Nanobody variants against the BglII control element

The surface that the nanobody covers on the BglII control element, a protein from the Bacillus subtilis group, is a patch of helix and adjoining loop that mixes polar, acidic and hydrophobic side chains. All structures and binding effects described here come from computation, and none is measured.

Target sequence: MDIRERFGKTVSSIRRKQNLSQEKLAEISKLDRTYIGGVERGERNLSLLNIERLSNALQMEISEVFRLMEGDTHNED

Starting nanobody sequence: QVQLQESGGGLVQPGGSLRLSCAASGTTVSIRLMGWYRQAPGKERELVASINSRGFTIYAESVEGRFTISRDNVKNTLYLQMNSLKPEDTAMYYCRDGKDNSWGQGTQVTVSS

Predicted complex (target, then binder):
């Protein structure tokens, strides 16, 4: 699975656990809802700045987001 | 072991102000996700404000512009400044350390004439 797809699934999972809509996440992060949708579908190659915007909006450390992403796909060797 | 102790609640008239404090031990408030939550009778606990390790703050829509979350690293204390209080702000207010999912015992805020 492409890293964009893995990241997008992770963002979607975190957002859903917080009971946030894509519209609300877009509002908090100051990104377009269409952009959020594309990110979650793995269609966007995000800049570092936008990764940080999303991590802030989800109130997670950047490292924590990536740890969750890799925990879902590696299943620990 | 994280321990959180809220204080500063009380009875106040509409339009008044209060500052809540959360003294922390076993954690460092400046490098953690910290938050204030509230629970009114018959309602679920809801986020009021949070601040992350980078200083990014999120507020519930109902309190934005009226409440300010902050912290004092020297005292290891989280604050909630509440201005222009309304009766609907009446609730038990809880401090939370999001990393360890730890909660304080709460402090009551009552806004009535």
């Amino acid at each position: 699975m492409d890293i964009r797809e893995r990241f997008g699934k992770t963002v979607s999972s975190i957002r859903r656990k917080q009971n946030l809509s894509q519209e609300k996440l877009a509002e908090i992060s100051k990104l377009d809802r269409t952009y959020i949708g594309g990110v979650e579908r793995g269609e966007r190659n995000l800049s570092l700045l936008n990764i940080e915007r999303l991590s802030n909006a989800l109130q997670m450390e950047i490292s924590e987001v990536f740890r969750l992403m890799e925990g879902d796909t590696h299943n620990e060797d | 072991q994280v321990q959180l102790q809220e204080s500063g609640g009380g009875l106040v008239q509409p339009g008044g102000s209060l500052r809540l404090s959360c003294a922390a031990s076993g954690t460092t408030v400046s490098i953690r996700l910290m938050g204030w939550y509230r629970q009114a009778p018959g309602k679920e606990r809801e986020l009021v404000a949070s601040i992350n390790s980078r200083g990014f703050t999120i507020y519930a829509e109902s309190v934005e512009g009226r409440f300010t979350i902050s912290r004092d690293n020297v005292k290891n204390t989280l604050y909630l400044q509440m201005n222009s209080l309304k009766p609907e702000d009446t609730a038990m207010y809880y401090c939370r350390d999001g990393k360890d999912n730890s909660w304080g015992q709460g402090t009551q805020v009552t806004v009535s004439s």

Residues are numbered sequentially along each chain, not by an antibody scheme. At the start, the binder relies mainly on CDR2. Its S50 hydrogen-bonds to target Q59, its N52 to target N56 and Q59, and its S53 to target E61. Binder R54 forms salt bridges with target E52 and E61, while binder F56 rests on target N56 and binder I58 on target I28, A57 and Q59. From CDR1, L33 also leans on target Q59.

Variant 1. L33I in CDR1, with S50G and I58V in CDR2, is predicted to bind more tightly than the starting design. The pose shifts. Binder I33 now reaches target M60 as well as Q59, and the smaller V58 sits on target I28 and N56. Glycine gives up the serine's hydrogen bond to target Q59, and binder N52, S53 and R54 lose theirs to target Q59, E61 and S55, respectively. In exchange, framework L47 settles against target I28 and Q59, and binder N52 against target N56. Better packing may outweigh the lost bonds, though no single mutation can be credited. This becomes the running best.

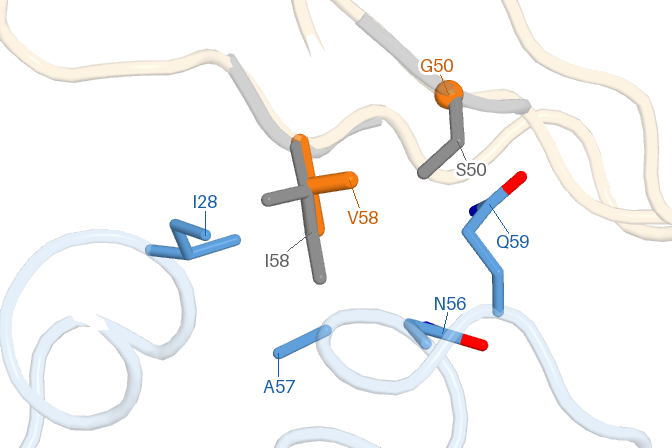
I58V and S50G near target I28, N56, A57 and Q59, with the old binder laid onto the new pose, old side chains in gray, new ones in orange and target residues in blue. Throughout, dashed lines are the polar contacts of just the one model drawn; the text goes by what most predictions agree on, which may be fewer bonds.

Variant 2. G35T in CDR1 and R54Y in CDR2 together have a strongly negative predicted effect. No reliable pose emerges, so there are no new contacts to inspect. In the running best, binder G35 grazes target Q59 and binder R54 forms a salt bridge with target E52. Tyrosine cannot supply that positive charge, and threonine adds a branched side chain where there is none. Either could be responsible, and both are dropped.

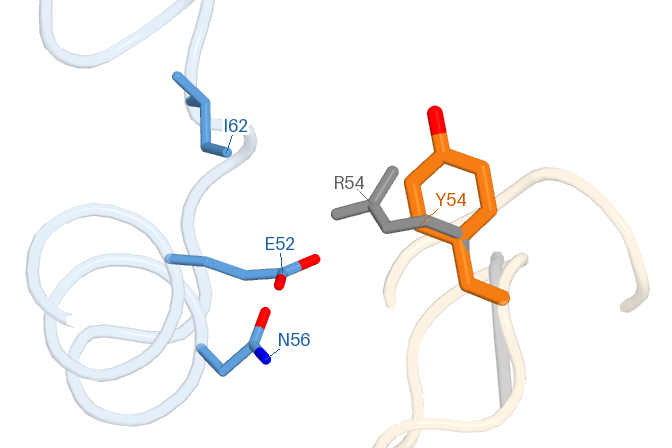
R54Y overlaid on the earlier pose, with target E52, N56 and I62.

Variant 3. With F56Q alone, in CDR2, the nanobody is predicted to bind much more tightly. The phenylalanine lies against target E52, whereas glutamine hydrogen-bonds to both target E52 and N56. An amide can donate and accept hydrogen bonds, which probably suits this polar stretch of helix better than an aromatic ring does. Binder N52 loses its packing against target N56 but still hydrogen-bonds to it. F56Q joins the running best.

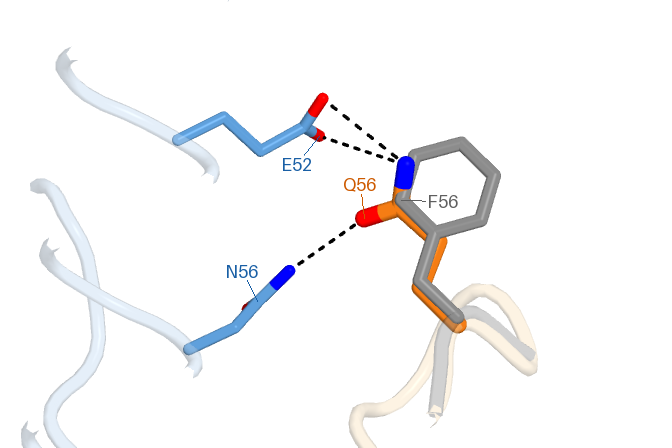
F56Q beside target E52 and N56.

Variant 4. The predicted effect of G35Q, in CDR1, is large and negative. The glycine only brushes target Q59, and with glutamine in its place the complex cannot be modelled with confidence. A position that makes little contact can still matter: the absence of a side chain here may leave room for target Q59 or for the binder's own neighboring residues. G35 stays.

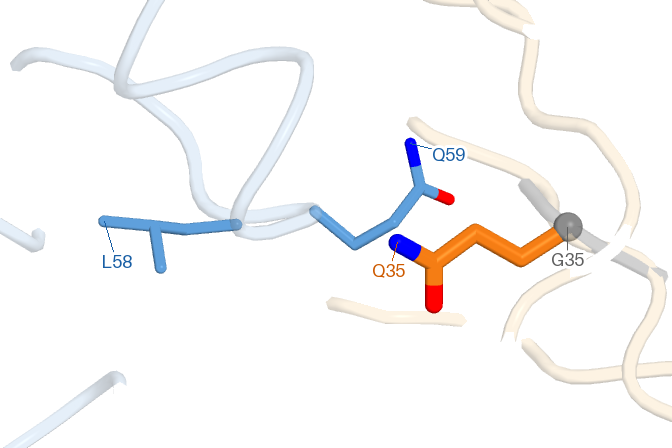
G35Q overlaid on the earlier pose, with target L58 and Q59.

Variant 5. R32K in CDR1, paired with G50L in CDR2, is predicted to bind far more weakly and yields no dependable pose. In the running best, binder R32 has only marginal contact with target E61, as does binder G50 with target Q59. Lysine preserves the charge, so crowding by leucine is the more tempting explanation, but the two are not separated. Neither is kept.

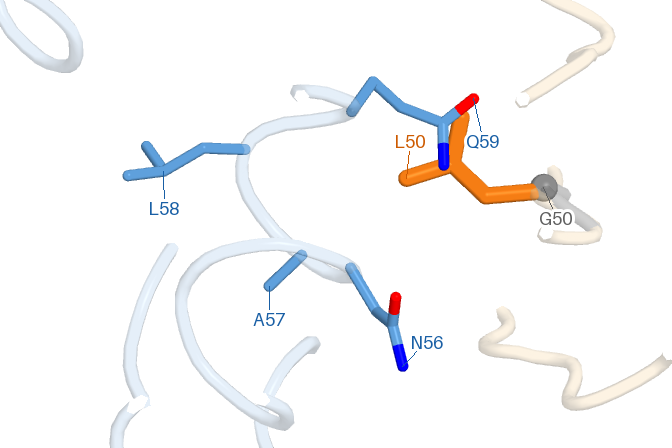
G50L overlaid on the earlier pose, with target N56, A57, L58 and Q59.

Variant 6. For N52L, in CDR2, the prediction is much weaker binding. The binder's asparagine hydrogen-bonds to target N56, while the leucine variant has no convincing placement on the target. Leucine is roughly similar in size and shape but lacks the amide, which suggests that polar bonding is what counts here. The running best retains N52.

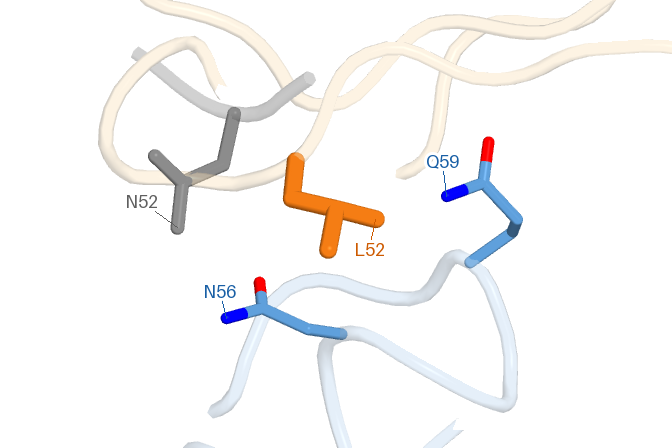
N52L beside target N56 and Q59.

Variant 7. Combining I33N in CDR1 with Q56I in CDR2 gives a sharply negative predicted effect and an uncertain pose. In the running best, binder I33 lies along target Q59, M60 and E61, with a backbone hydrogen bond to the last, and binder Q56 bonds to target E52 and N56. The pair puts a polar group at a packing position and a hydrocarbon at a hydrogen-bonding one. Both mismatches may contribute, and the variant is set aside.

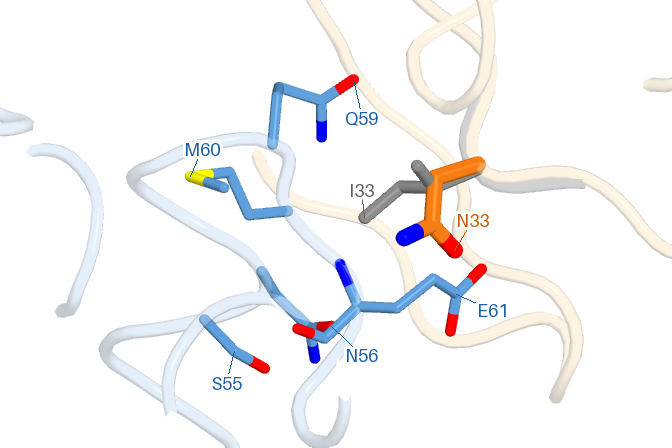
I33N overlaid on the earlier pose, with target S55, N56, Q59, M60 and E61.

Variant 8. N52I, V58F and Y59V, all in CDR2, are together predicted to bind far more weakly, with no trustworthy pose. Isoleucine cannot reproduce the side-chain bond from binder N52 to target N56, echoing variant 6. Phenylalanine may also be too large for the spot that binder V58 fills against target I28 and N56, while binder Y59 only skims target I28 to begin with. None carries forward.

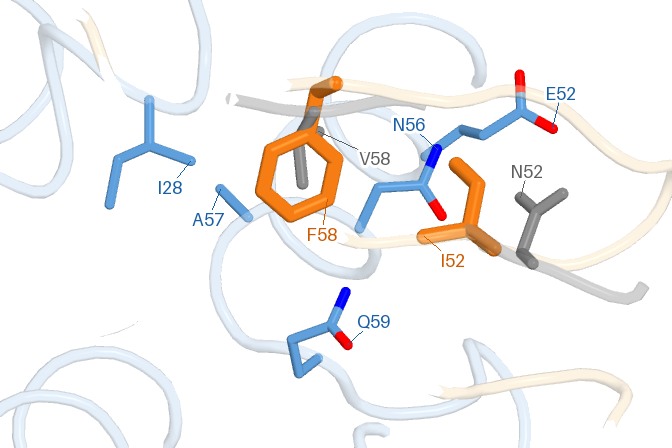
V58F and N52I overlaid on the earlier pose, with target I28, E52, N56, A57 and Q59.

Variant 9. G98S and K99N, both in CDR3, have a positive predicted effect. Binder K99 has no consistent contact with the target, but asparagine in its place hydrogen-bonds to target E61. Serine at binder position 98 just grazes target Q59, as glycine does. The new bond is a plausible source of the gain, perhaps because a short amide is easier to hold in place than a flexible lysine, although neither mutation is tested alone. Both enter the running best.

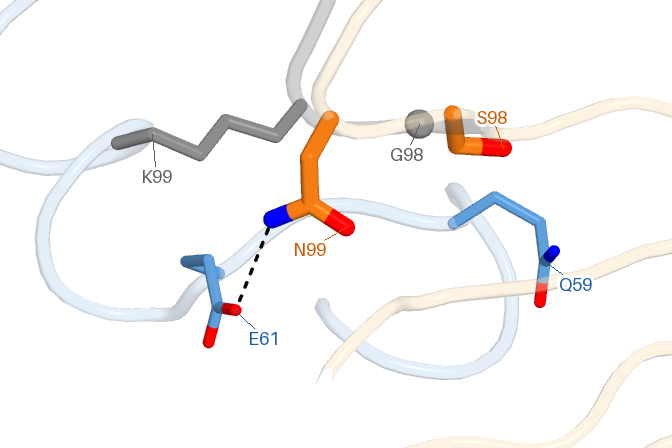
K99N and G98S beside target Q59 and E61.

Variant 10. With I33W in CDR1 and N52Y in CDR2, predicted binding is much weaker and the binder's placement is unresolved. Large rings replace both the isoleucine that fits along target Q59, M60 and E61 and the asparagine that bonds to target N56. Tyrosine can form hydrogen bonds, but its hydroxyl lies much farther from the backbone. Excess bulk at either site could explain the result, and the pair is discarded.

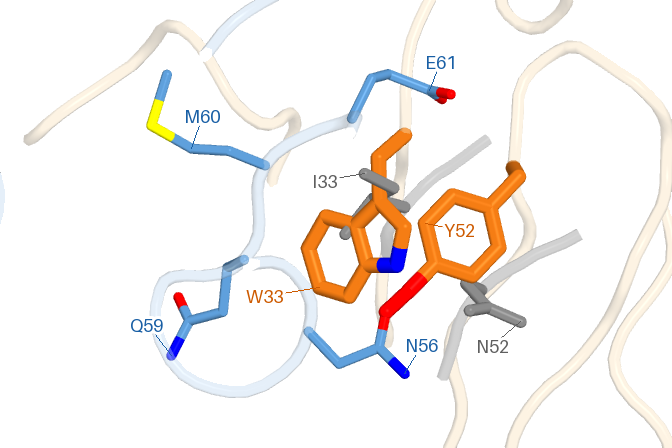
I33W and N52Y beside target N56, Q59, M60 and E61.

Variant 11. T28I, in CDR1, leaves predicted binding essentially unchanged. Neither threonine nor isoleucine makes lasting contact with the target, so the extra hydrophobic surface apparently has nothing to rest on. The running best keeps T28.

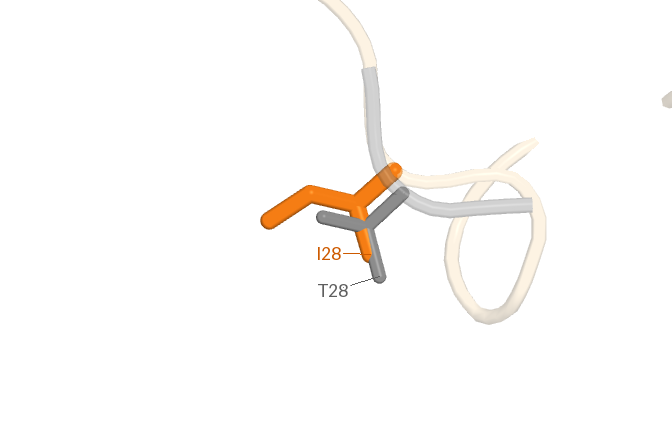
T28I, with no target residue close enough to be drawn.

Variant 12. The single CDR2 mutation G50R is predicted to bind far more weakly. Glycine makes only glancing contact with target Q59, and arginine leaves no credible pose. Serine is accommodated here in the starting design, so the likely problem is a long, charged side chain in a space that suits a small one. G50 remains.

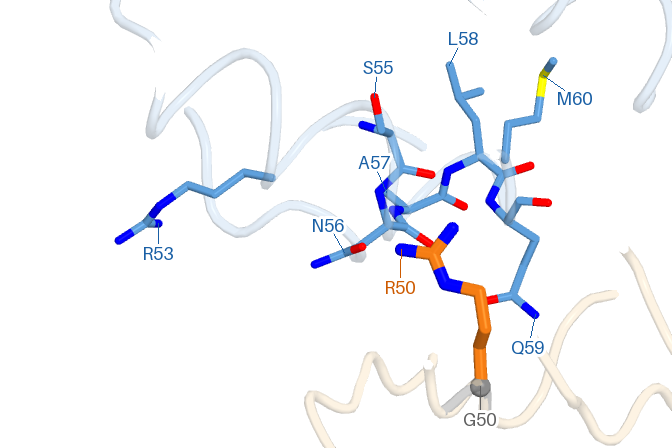
G50R overlaid on the earlier pose, with target R53, S55, N56, A57, L58, Q59 and M60.

Variant 13. I33N in CDR1, with G50S and V58I in CDR2, has a strongly negative predicted effect, and no pose can be trusted. The CDR2 mutations restore starting residues, adding a little bulk beside target Q59 and against target I28 and N56. Both are compatible with a bound pose in the starting design, so suspicion falls on losing the packing of binder I33, as in variant 7. They may nevertheless fit the shifted pose poorly. All are dropped.

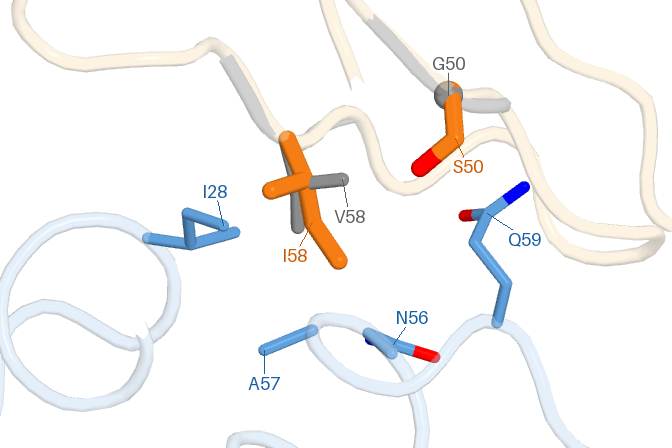
V58I and G50S overlaid on the earlier pose, with target I28, N56, A57 and Q59.

Variant 14. The CDR2 set G50S, I51Y and Q56I is predicted to bind much more weakly, without a well-defined complex. Binder G50 and I51 scarcely meet target Q59 in the running best, and both grow larger. The clearest chemical loss is the amide of binder Q56, which bonds to target E52 and N56, but its share of the effect is unknown. The running best stands.

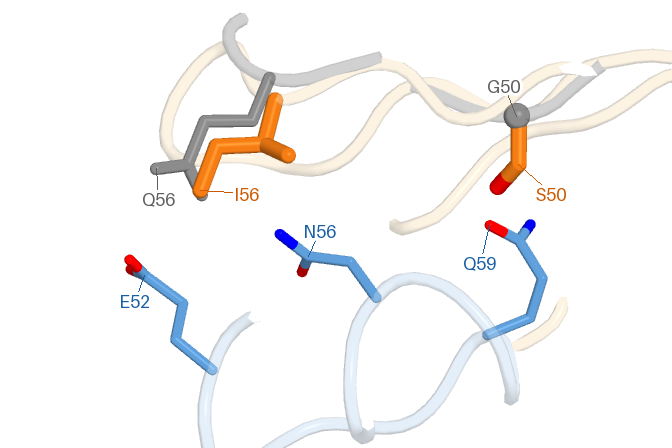
Q56I and G50S overlaid on the earlier pose, with target E52, N56 and Q59.

Variant 15. For G35L in CDR1, N52Q in CDR2 and S98T in CDR3, the predicted effect is heavily negative and the pose unreliable. Binder positions 35 and 98 both gain bulk at the edge of target Q59. Glutamine retains the amide with which binder N52 bonds to target N56, but holds it farther out. Given variant 4, filling position 35 might be enough, so little can be concluded about the other two. None is adopted.

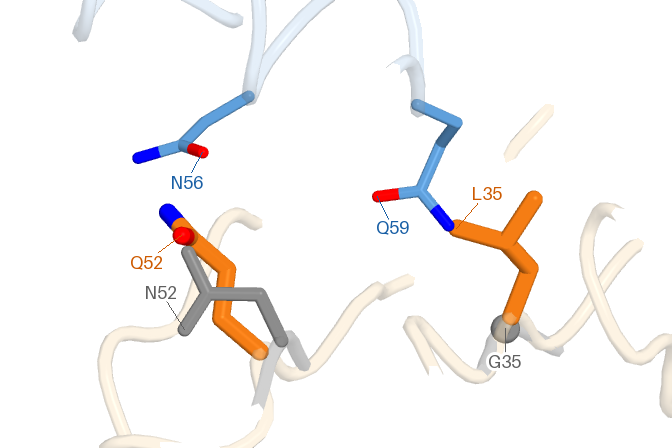
N52Q and G35L overlaid on the earlier pose, with target N56 and Q59.

Variant 16. G35E, in CDR1, is predicted to bind far more weakly. The glycine's faint contact with target Q59 gives way to no dependable pose at all. Neutral glutamine fares similarly, as do the combinations containing threonine or leucine, so lack of room is a better common explanation than charge. G35 is retained.

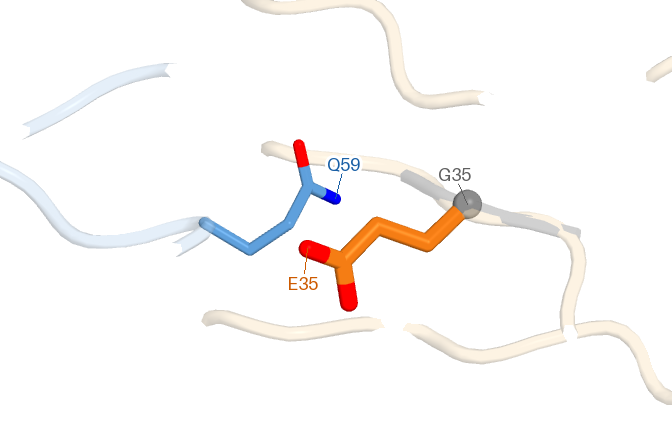
G35E overlaid on the earlier pose, with target Q59.

Variant 17. Taken together, I33V in CDR1 and G50Q and R54Y in CDR2 have a large negative predicted effect, leaving the pose undetermined. Valine trims the side chain lying along target Q59, M60 and E61, glutamine adds bulk near target Q59, and tyrosine removes the charge that pairs with target E52. As in variant 2, the cost of losing that salt bridge is not isolated. The set is not carried forward.

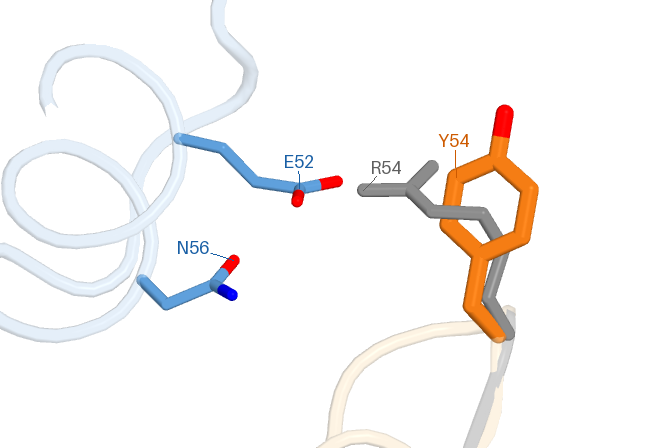
R54Y overlaid on the earlier pose, with target E52 and N56.

Variant 18. With S98D, in CDR3, the nanobody is predicted to bind much more weakly. The serine has very little contact with target Q59, and the aspartate variant cannot be placed reliably, so contacts alone do not explain the size of the effect. Since glycine and serine are both accommodated, aspartate may be too large, or its charge may be unwelcome near a loop carrying target E61. S98 stays.

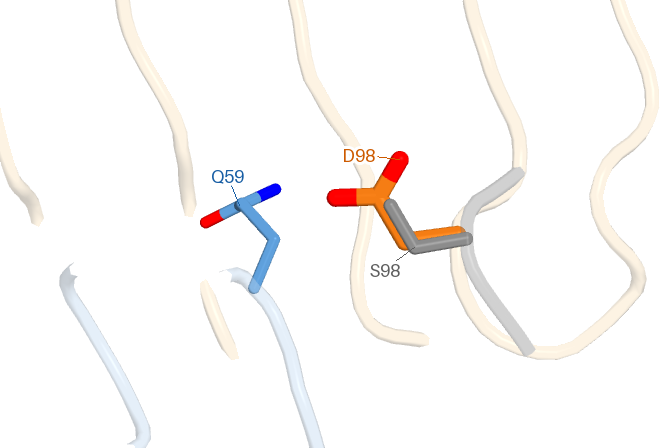
S98D overlaid on the earlier pose, with target Q59.

Variant 19. I33H and M34L in CDR1, with Q56F in CDR2, give a steeply negative predicted effect and no convincing pose. Histidine puts a polar ring where binder I33 packs along the target loop. Binder M34 bonds to target Q59 through its backbone, which leucine could in principle also do. Q56F removes the amide that bonds to target E52 and N56, undoing variant 3, although phenylalanine does allow a bound pose in earlier designs and may not account for the whole loss. These mutations are dropped.

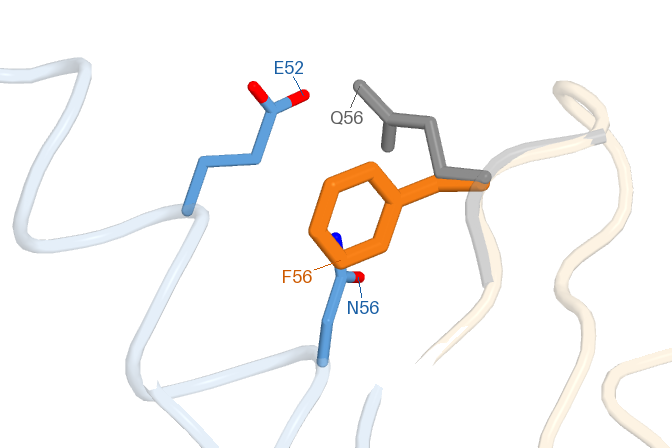
Q56F overlaid on the earlier pose, with target E52 and N56.

The best design overall is variant 9, which carries L33I, S50G, F56Q, I58V, G98S and K99N. It is predicted to bind much more tightly than the starting nanobody, and its interface is modelled with confidence.

Final nanobody sequence: QVQLQESGGGLVQPGGSLRLSCAASGTTVSIRIMGWYRQAPGKERELVAGINSRGQTVYAESVEGRFTISRDNVKNTLYLQMNSLKPEDTAMYYCRDSNDNSWGQGTQVTVSS

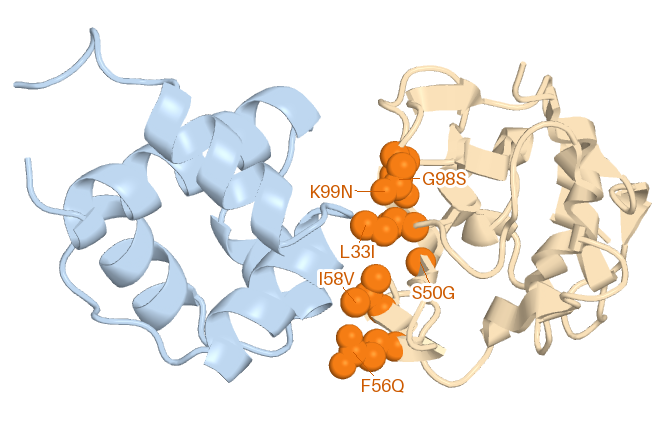
The whole final complex, with the target in pale blue, the binder in pale orange and the side chains that differ from the start as orange spheres.

Against the target's helical E52 and N56, the predictions favor polar partners: amides at binder positions 52 and 56, and an arginine at 54 to pair with target E52. Single mutations support the amides, while the arginine is only ever changed alongside other residues. Along the target loop of Q59, M60 and E61, they favor isoleucine packing from binder position 33, a backbone bond from binder M34 and an asparagine at 99 to meet target E61. Target I28 is covered by the binder's aliphatic L47 and V58. The framework also contributes untested contacts: binder E44 rests on target N19, binder E64 forms a salt bridge with target K30, and binder E61 sits against target E27 despite their like charges.

Around target Q59, the predictions favor keeping the binder small, with glycine at positions 35 and 50 and a small neutral residue such as serine at 98. They argue against bulk at 35 or 50, aspartate at 98, and hydrophobic replacements for the amides facing target E52 and N56.